Student: One leucine on this target meets four residues of the binder's CDR3 loop at once. The target is a winged helix-turn-helix domain-containing protein from Streptomyces shenzhenensis, possibly just one domain of it: MTDGHRPAGRLALHPDTRAVTLDGRTVRLSRKEFQLLALFVAEPDTVHTAAELVRRVWHAPPLPEAGPAVDVEVARLRAKLGFPPFLHGRRGAGYRLDASALSEAGPADAEGADPE

The binder is a nanobody that starts as: QVQLQESGGGLVQAGDSLRLSCAASGRTSSIYAMGWFRQAPGKEREFVAGIRWRDGSTHYADFVKGRFTISRDNVKNTVYLQMNSLKPEDTAVYYCAAQLVSVDLTYLDFYAYWGQGTQVTVSS

Tutor: That is target Leu13, numbering each chain sequentially. It lies in a strand that pairs with CDR3, beside a largely nonpolar surface. All structures here are computed, and every effect comes from a model's rating of the interface, not from measurement.

Student: The first step combines R27K and Y107P. CDR1's Arg27 forms a salt bridge with target Asp45, while CDR3's Tyr107 rests on target Pro15 and hydrogen-bonds to Asp16. What happens?

Tutor: Computed binding goes down sharply, leaving no reliable pose. Proline lacks tyrosine's hydroxyl and constrains the backbone, which may matter, but either substitution could be responsible.

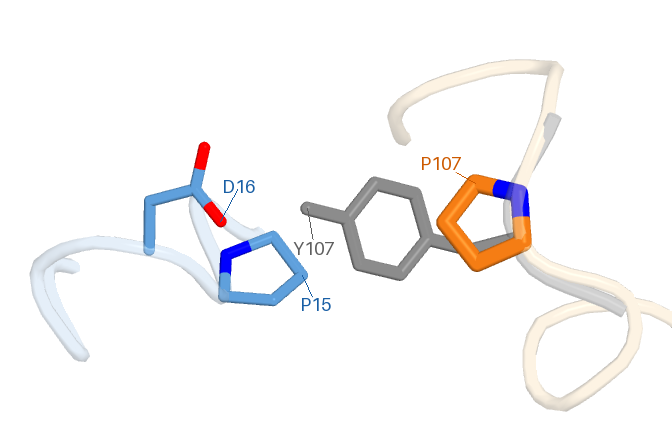
Y107P laid onto the earlier pose by target Pro15 and Asp16, with the old side chain gray, the new orange and target residues blue. Only one of the repeated predictions is pictured each time, with dashes for its possible hydrogen bonds; the description keeps to bonds found in a majority of the models.

Student: What about V103M? This CDR3 valine sits against target Leu13 and Pro15.

Tutor: The variant is predicted to bind much more weakly and cannot be placed confidently. Methionine may be too long for the space.

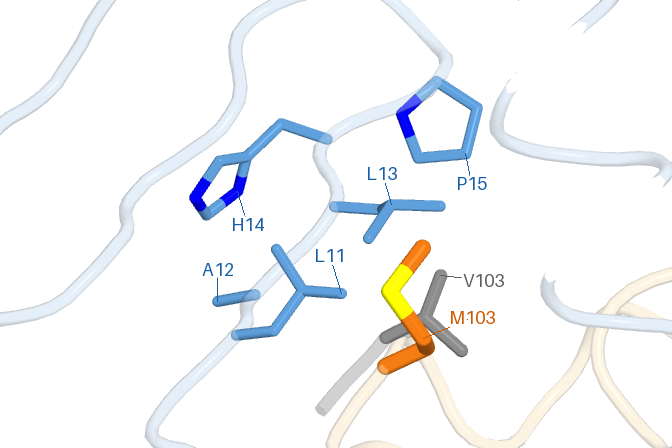
V103M laid onto the earlier pose near target Leu13 and Pro15.

Student: And S102Y? Ser102, in CDR3, touches target Ala12 and makes backbone hydrogen bonds with Leu11 and Leu13.

Tutor: Computed binding holds about level, so the starting design stays. The pose shifts, but tyrosine keeps those contacts, plausibly because backbone pairing asks little of the side chain.

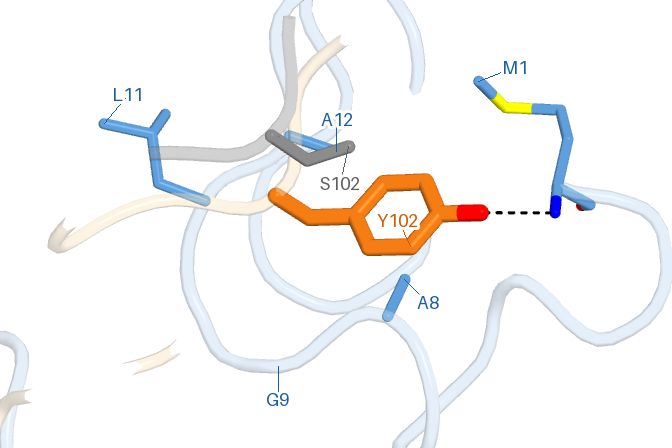
S102Y beside target Leu11 and Ala12.

Student: L100I alters a CDR3 leucine lying against target Pro44. Does that matter?

Tutor: It is predicted to bind more tightly and becomes the best design so far. Isoleucine keeps Pro44 and adds target Leu102, so branching nearer the backbone seems to suit this nonpolar patch.

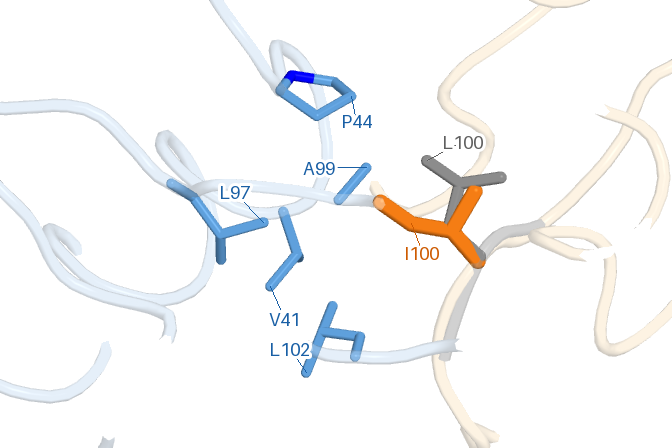
L100I near target Pro44 and Leu102.

Student: With Ile100 in place, what does V103Y do to the valine by target Leu13 and Pro15?

Tutor: Computed binding goes down steeply, with no dependable pose. The ring may crowd the paired strands.

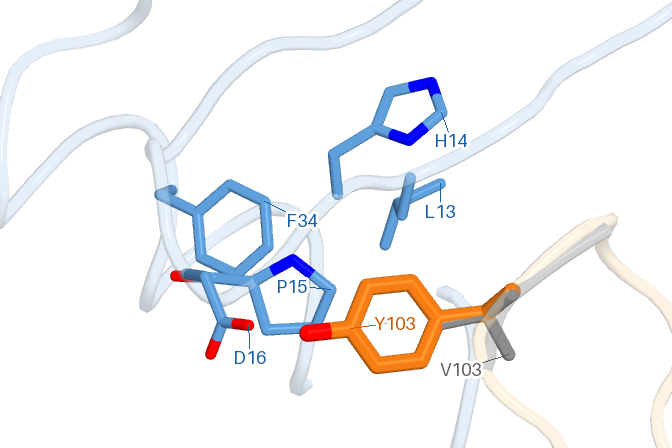
V103Y laid onto the earlier pose near target Leu13 and Pro15.

Student: And V103F, at that same contact?

Tutor: Again the prediction is much weaker binding and an uncertain pose. Phenylalanine has no hydroxyl, so size is the likelier problem shared by all three replacements.

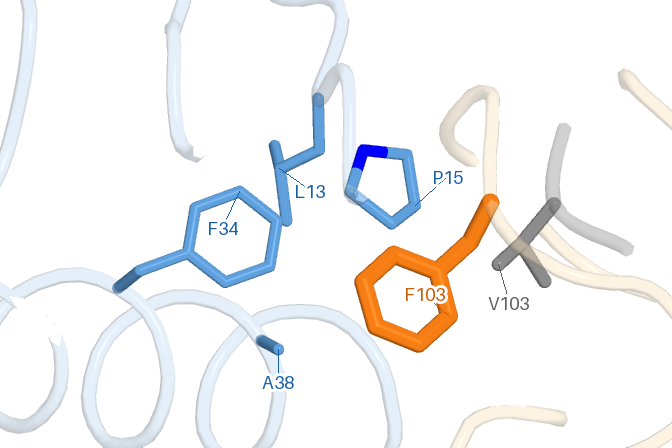
V103F among target Leu13, Pro15, Phe34 and Ala38.

Student: S102Y returns, now alongside Ile100. How does replacing the serine paired with target Leu11 and Leu13 go here?

Tutor: Computed binding goes up, making this the best design so far. The backbone bonds and Ala12 contact persist, so contacts don't explain the gain. The effect apparently depends on the surrounding sequence.

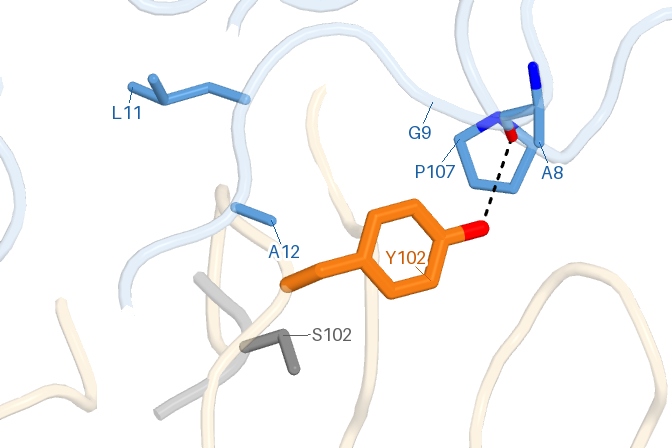
S102Y near target Gly9, Leu11 and Ala12.

Student: R54W is in CDR2, where the arginine has no stable target contact. Any effect?

Tutor: The design is predicted to bind more weakly. Tryptophan finds no lasting partner either, and binder Phe110 loses a contact with target Val41, suggesting an indirect effect.

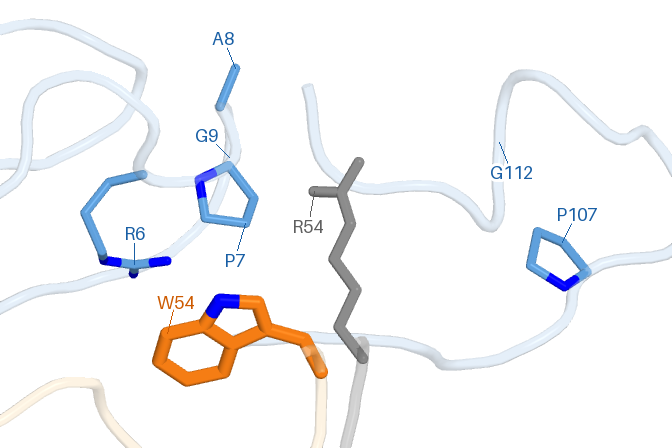
R54W with target Arg6, Pro7 and Ala8.

Student: Next are S29H and F110W. CDR1's Ser29 hydrogen-bonds to target Ser103, and CDR3's Phe110 nestles among target Leu13, Pro15, Phe34, Ala38 and Val41.

Tutor: Computed binding goes down a long way. Histidine only grazes the target, tryptophan misses Val41, the pose moves, and binder Tyr107 loses Pro15 and Asp16. The larger ring may displace the loop, though the substitutions aren't separated.

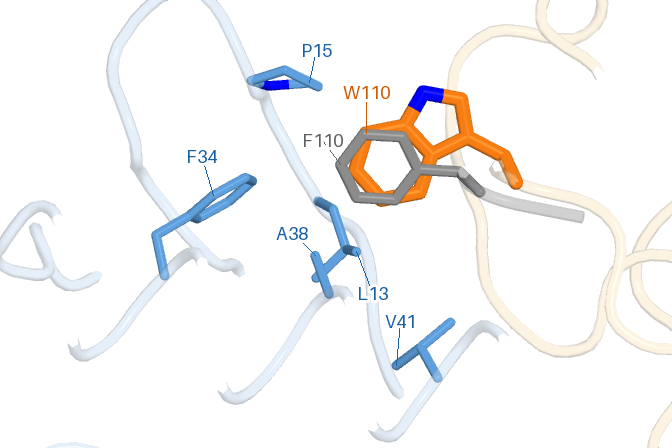
F110W among target Leu13, Pro15, Phe34, Ala38 and Val41.

Student: What of S29T alone, at that hydrogen bond to target Ser103?

Tutor: Predicted binding is essentially unchanged, and the serine stays. Threonine makes no steady contact, so that bond appears dispensable.

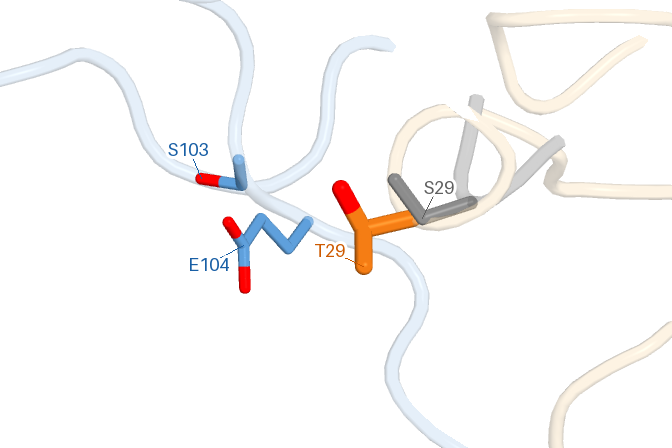
S29T near target Ser103 and Glu104.

Student: How about W53L with A112I? CDR2's Trp53 has no consistent target contact, while CDR3's Ala112 meets target Ala42 and Pro44.

Tutor: Together they are predicted to bind far more weakly. Leu53 stays off the target and Ile112 keeps both neighbours, but binder Phe110 loses target Phe34. Isoleucine might wedge the surfaces apart, or Trp53 might support the binder's loops.

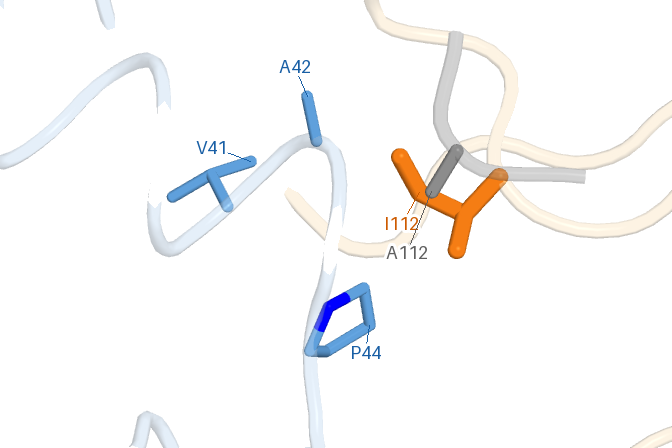
A112I beside target Val41, Ala42 and Pro44.

Student: Now F110W with Y111L. Phe110 fills the hollow around target Ala38, and its neighbour Tyr111 just brushes target Ala42.

Tutor: Computed binding goes down heavily, and no trustworthy pose emerges. Both variants containing Trp110 fare poorly, which hints at crowding, but neither tests it alone.

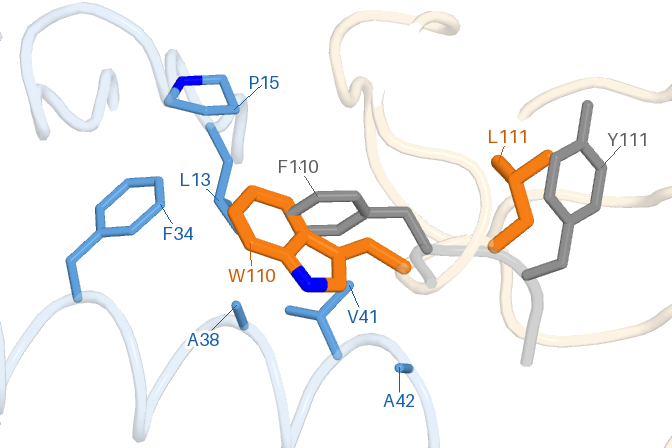
F110W and Y111L near target Phe34, Ala38 and Ala42.

Student: And I100L with L108S? Ile100 currently contacts target Pro44, Ala99 and Leu102, whereas CDR3's Leu108 has no steady partner.

Tutor: Much weaker binding is predicted. Leu100 only skims those three, binder Tyr107 loses its bond to Asp16, and binder Ala112 leaves Ala42. That fits the earlier preference for isoleucine, although Ser108, still off the target, could unsettle the loop.

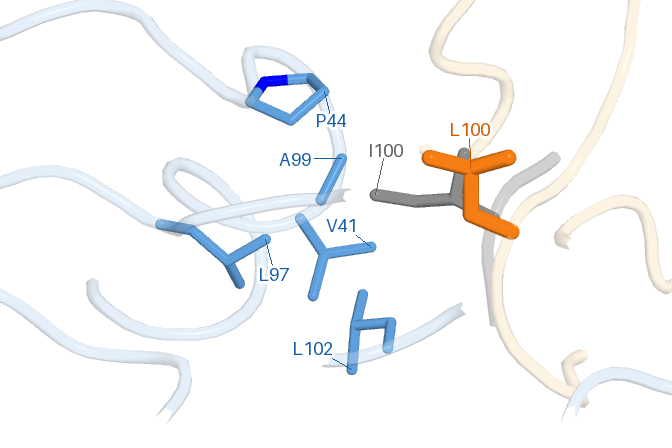
I100L near target Pro44, Ala99 and Leu102.

Student: What does R27S do? In the best design so far, Arg27 only grazes target Ser100.

Tutor: Computed binding hardly moves, so it isn't kept. Serine makes no lasting contact, but with the original salt bridge already absent, there was probably little to lose.

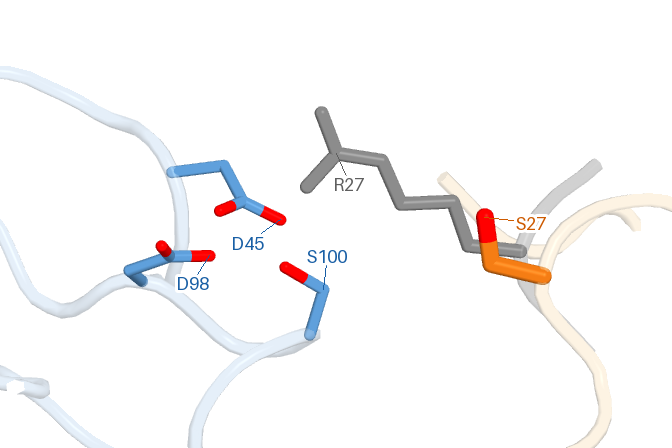
R27S near target Asp45, Asp98 and Ser100.

Student: V101Y replaces the CDR3 valine tucked against target Leu11, Leu13 and Val41. The result?

Tutor: It is predicted to bind much more weakly, without a credible pose. That nonpolar recess probably cannot accommodate a large ring with a polar tip.

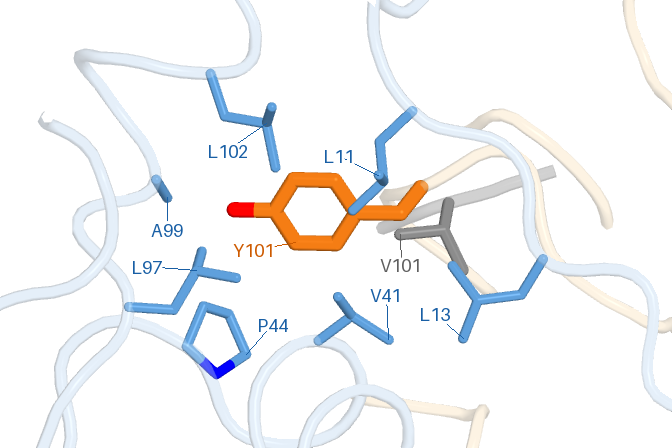
V101Y among target Leu11, Leu13 and Val41.

Student: And Y102I? The tyrosine touches target Ala12 and pairs its backbone with Leu11 and Leu13.

Tutor: Predicted binding is about the same, and tyrosine remains. Isoleucine preserves those contacts and adds target Arg10, so an aromatic ring seems unnecessary.

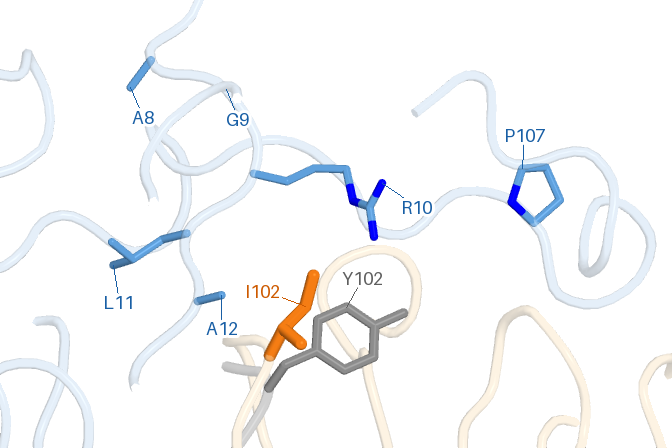
Y102I beside target Arg10, Leu11 and Ala12.

Student: What about R27Y, where the arginine brushes target Ser100?

Tutor: There is no real change in computed binding, and Arg27 stays. Tyrosine finds no steady partner, consistent with a tolerant position at the rim.

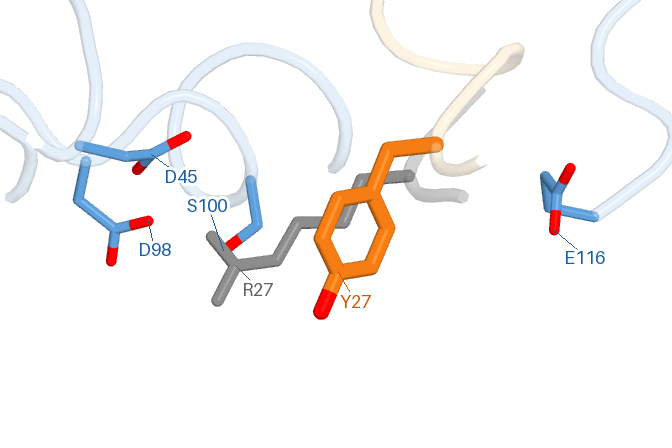
R27Y near target Asp45 and Ser100.

Student: Take I100T with F110V. Ile100 covers target Pro44, Ala99 and Leu102, and Phe110 spans Leu13, Pro15, Phe34, Ala38 and Val41.

Tutor: Computed binding goes down drastically, and the pose is unresolved. Both substitutions remove nonpolar surface, a plausible cause, but their shares are unknown.

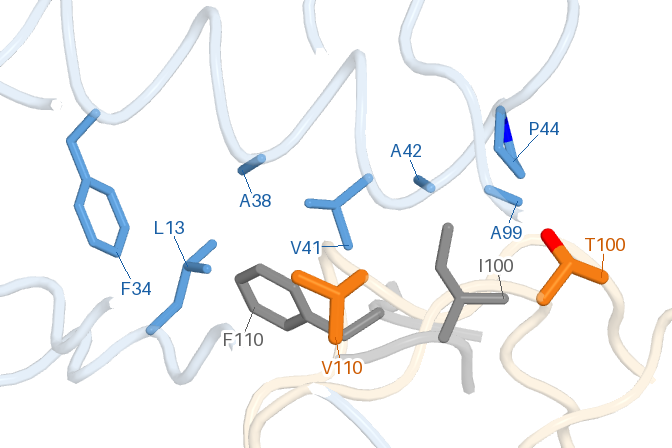
I100T and F110V near target Leu13, Ala38, Pro44 and Ala99.

Student: And R27Q with F110L? Arg27 skims target Ser100, and Phe110 has those same five neighbours.

Tutor: This pair is predicted to bind more tightly and is kept. Gln27 settles against Ser100, while Leu110 retains only Ala38. Leucine may let the loop sit more comfortably, or glutamine may supply the gain. Neither is tested alone.

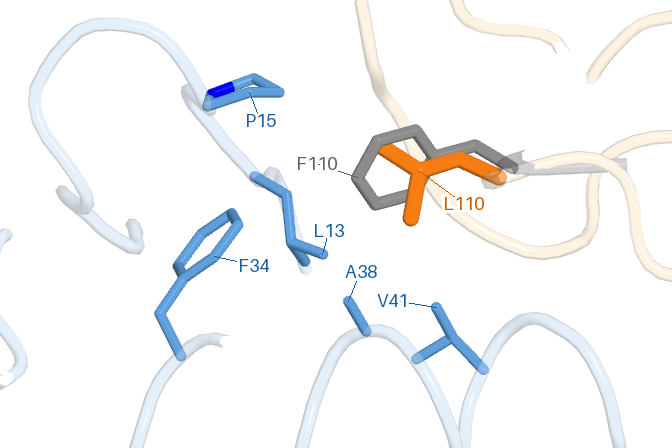
F110L among target Leu13, Pro15, Phe34, Ala38 and Val41.

Student: Which design is best overall?

Tutor: That one, carrying R27Q, L100I, S102Y and F110L. Its modelled interface is confident, and it is predicted to bind much more tightly than the start: QVQLQESGGGLVQAGDSLRLSCAASGQTSSIYAMGWFRQAPGKEREFVAGIRWRDGSTHYADFVKGRFTISRDNVKNTVYLQMNSLKPEDTAVYYCAAQIVYVDLTYLDLYAYWGQGTQVTVSS

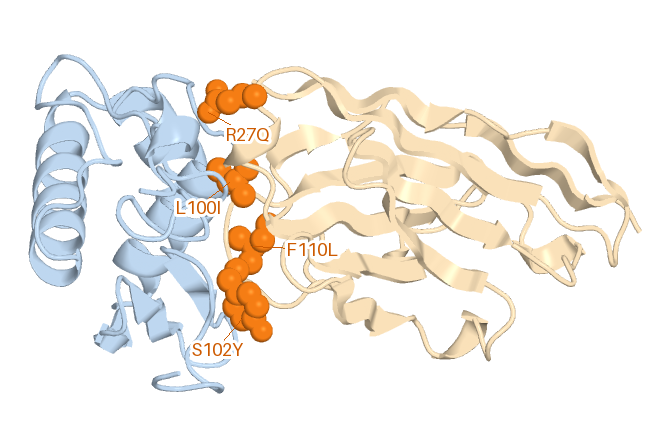
The final complex, with the target pale blue, the binder pale orange and side chains differing from the start as orange spheres.

Student: So what does this target want from a binder?

Tutor: The predictions favor a CDR3 that pairs its backbone with target Leu11 and Leu13 through position 102, where tyrosine or isoleucine serves. On either side they favor compact valines: binder Val101 against target Leu11, Leu13 and Val41, and binder Val103 against Leu13 and Pro15. Isoleucine is preferred at 100, over target Pro44.

With less certainty, since these positions change only in pairs, they favor Tyr107 at target Pro15 and Asp16, leucine or phenylalanine at 110 by Ala38, and a small alanine at 112 by Ala42 and Pro44. Binder position 27 is tolerant, and the hydrogen bond from 29 seems optional.

They argue against bulk at 101 and 103, tryptophan at 54 and possibly 110, and stripping nonpolar surface from 100 and 110 together.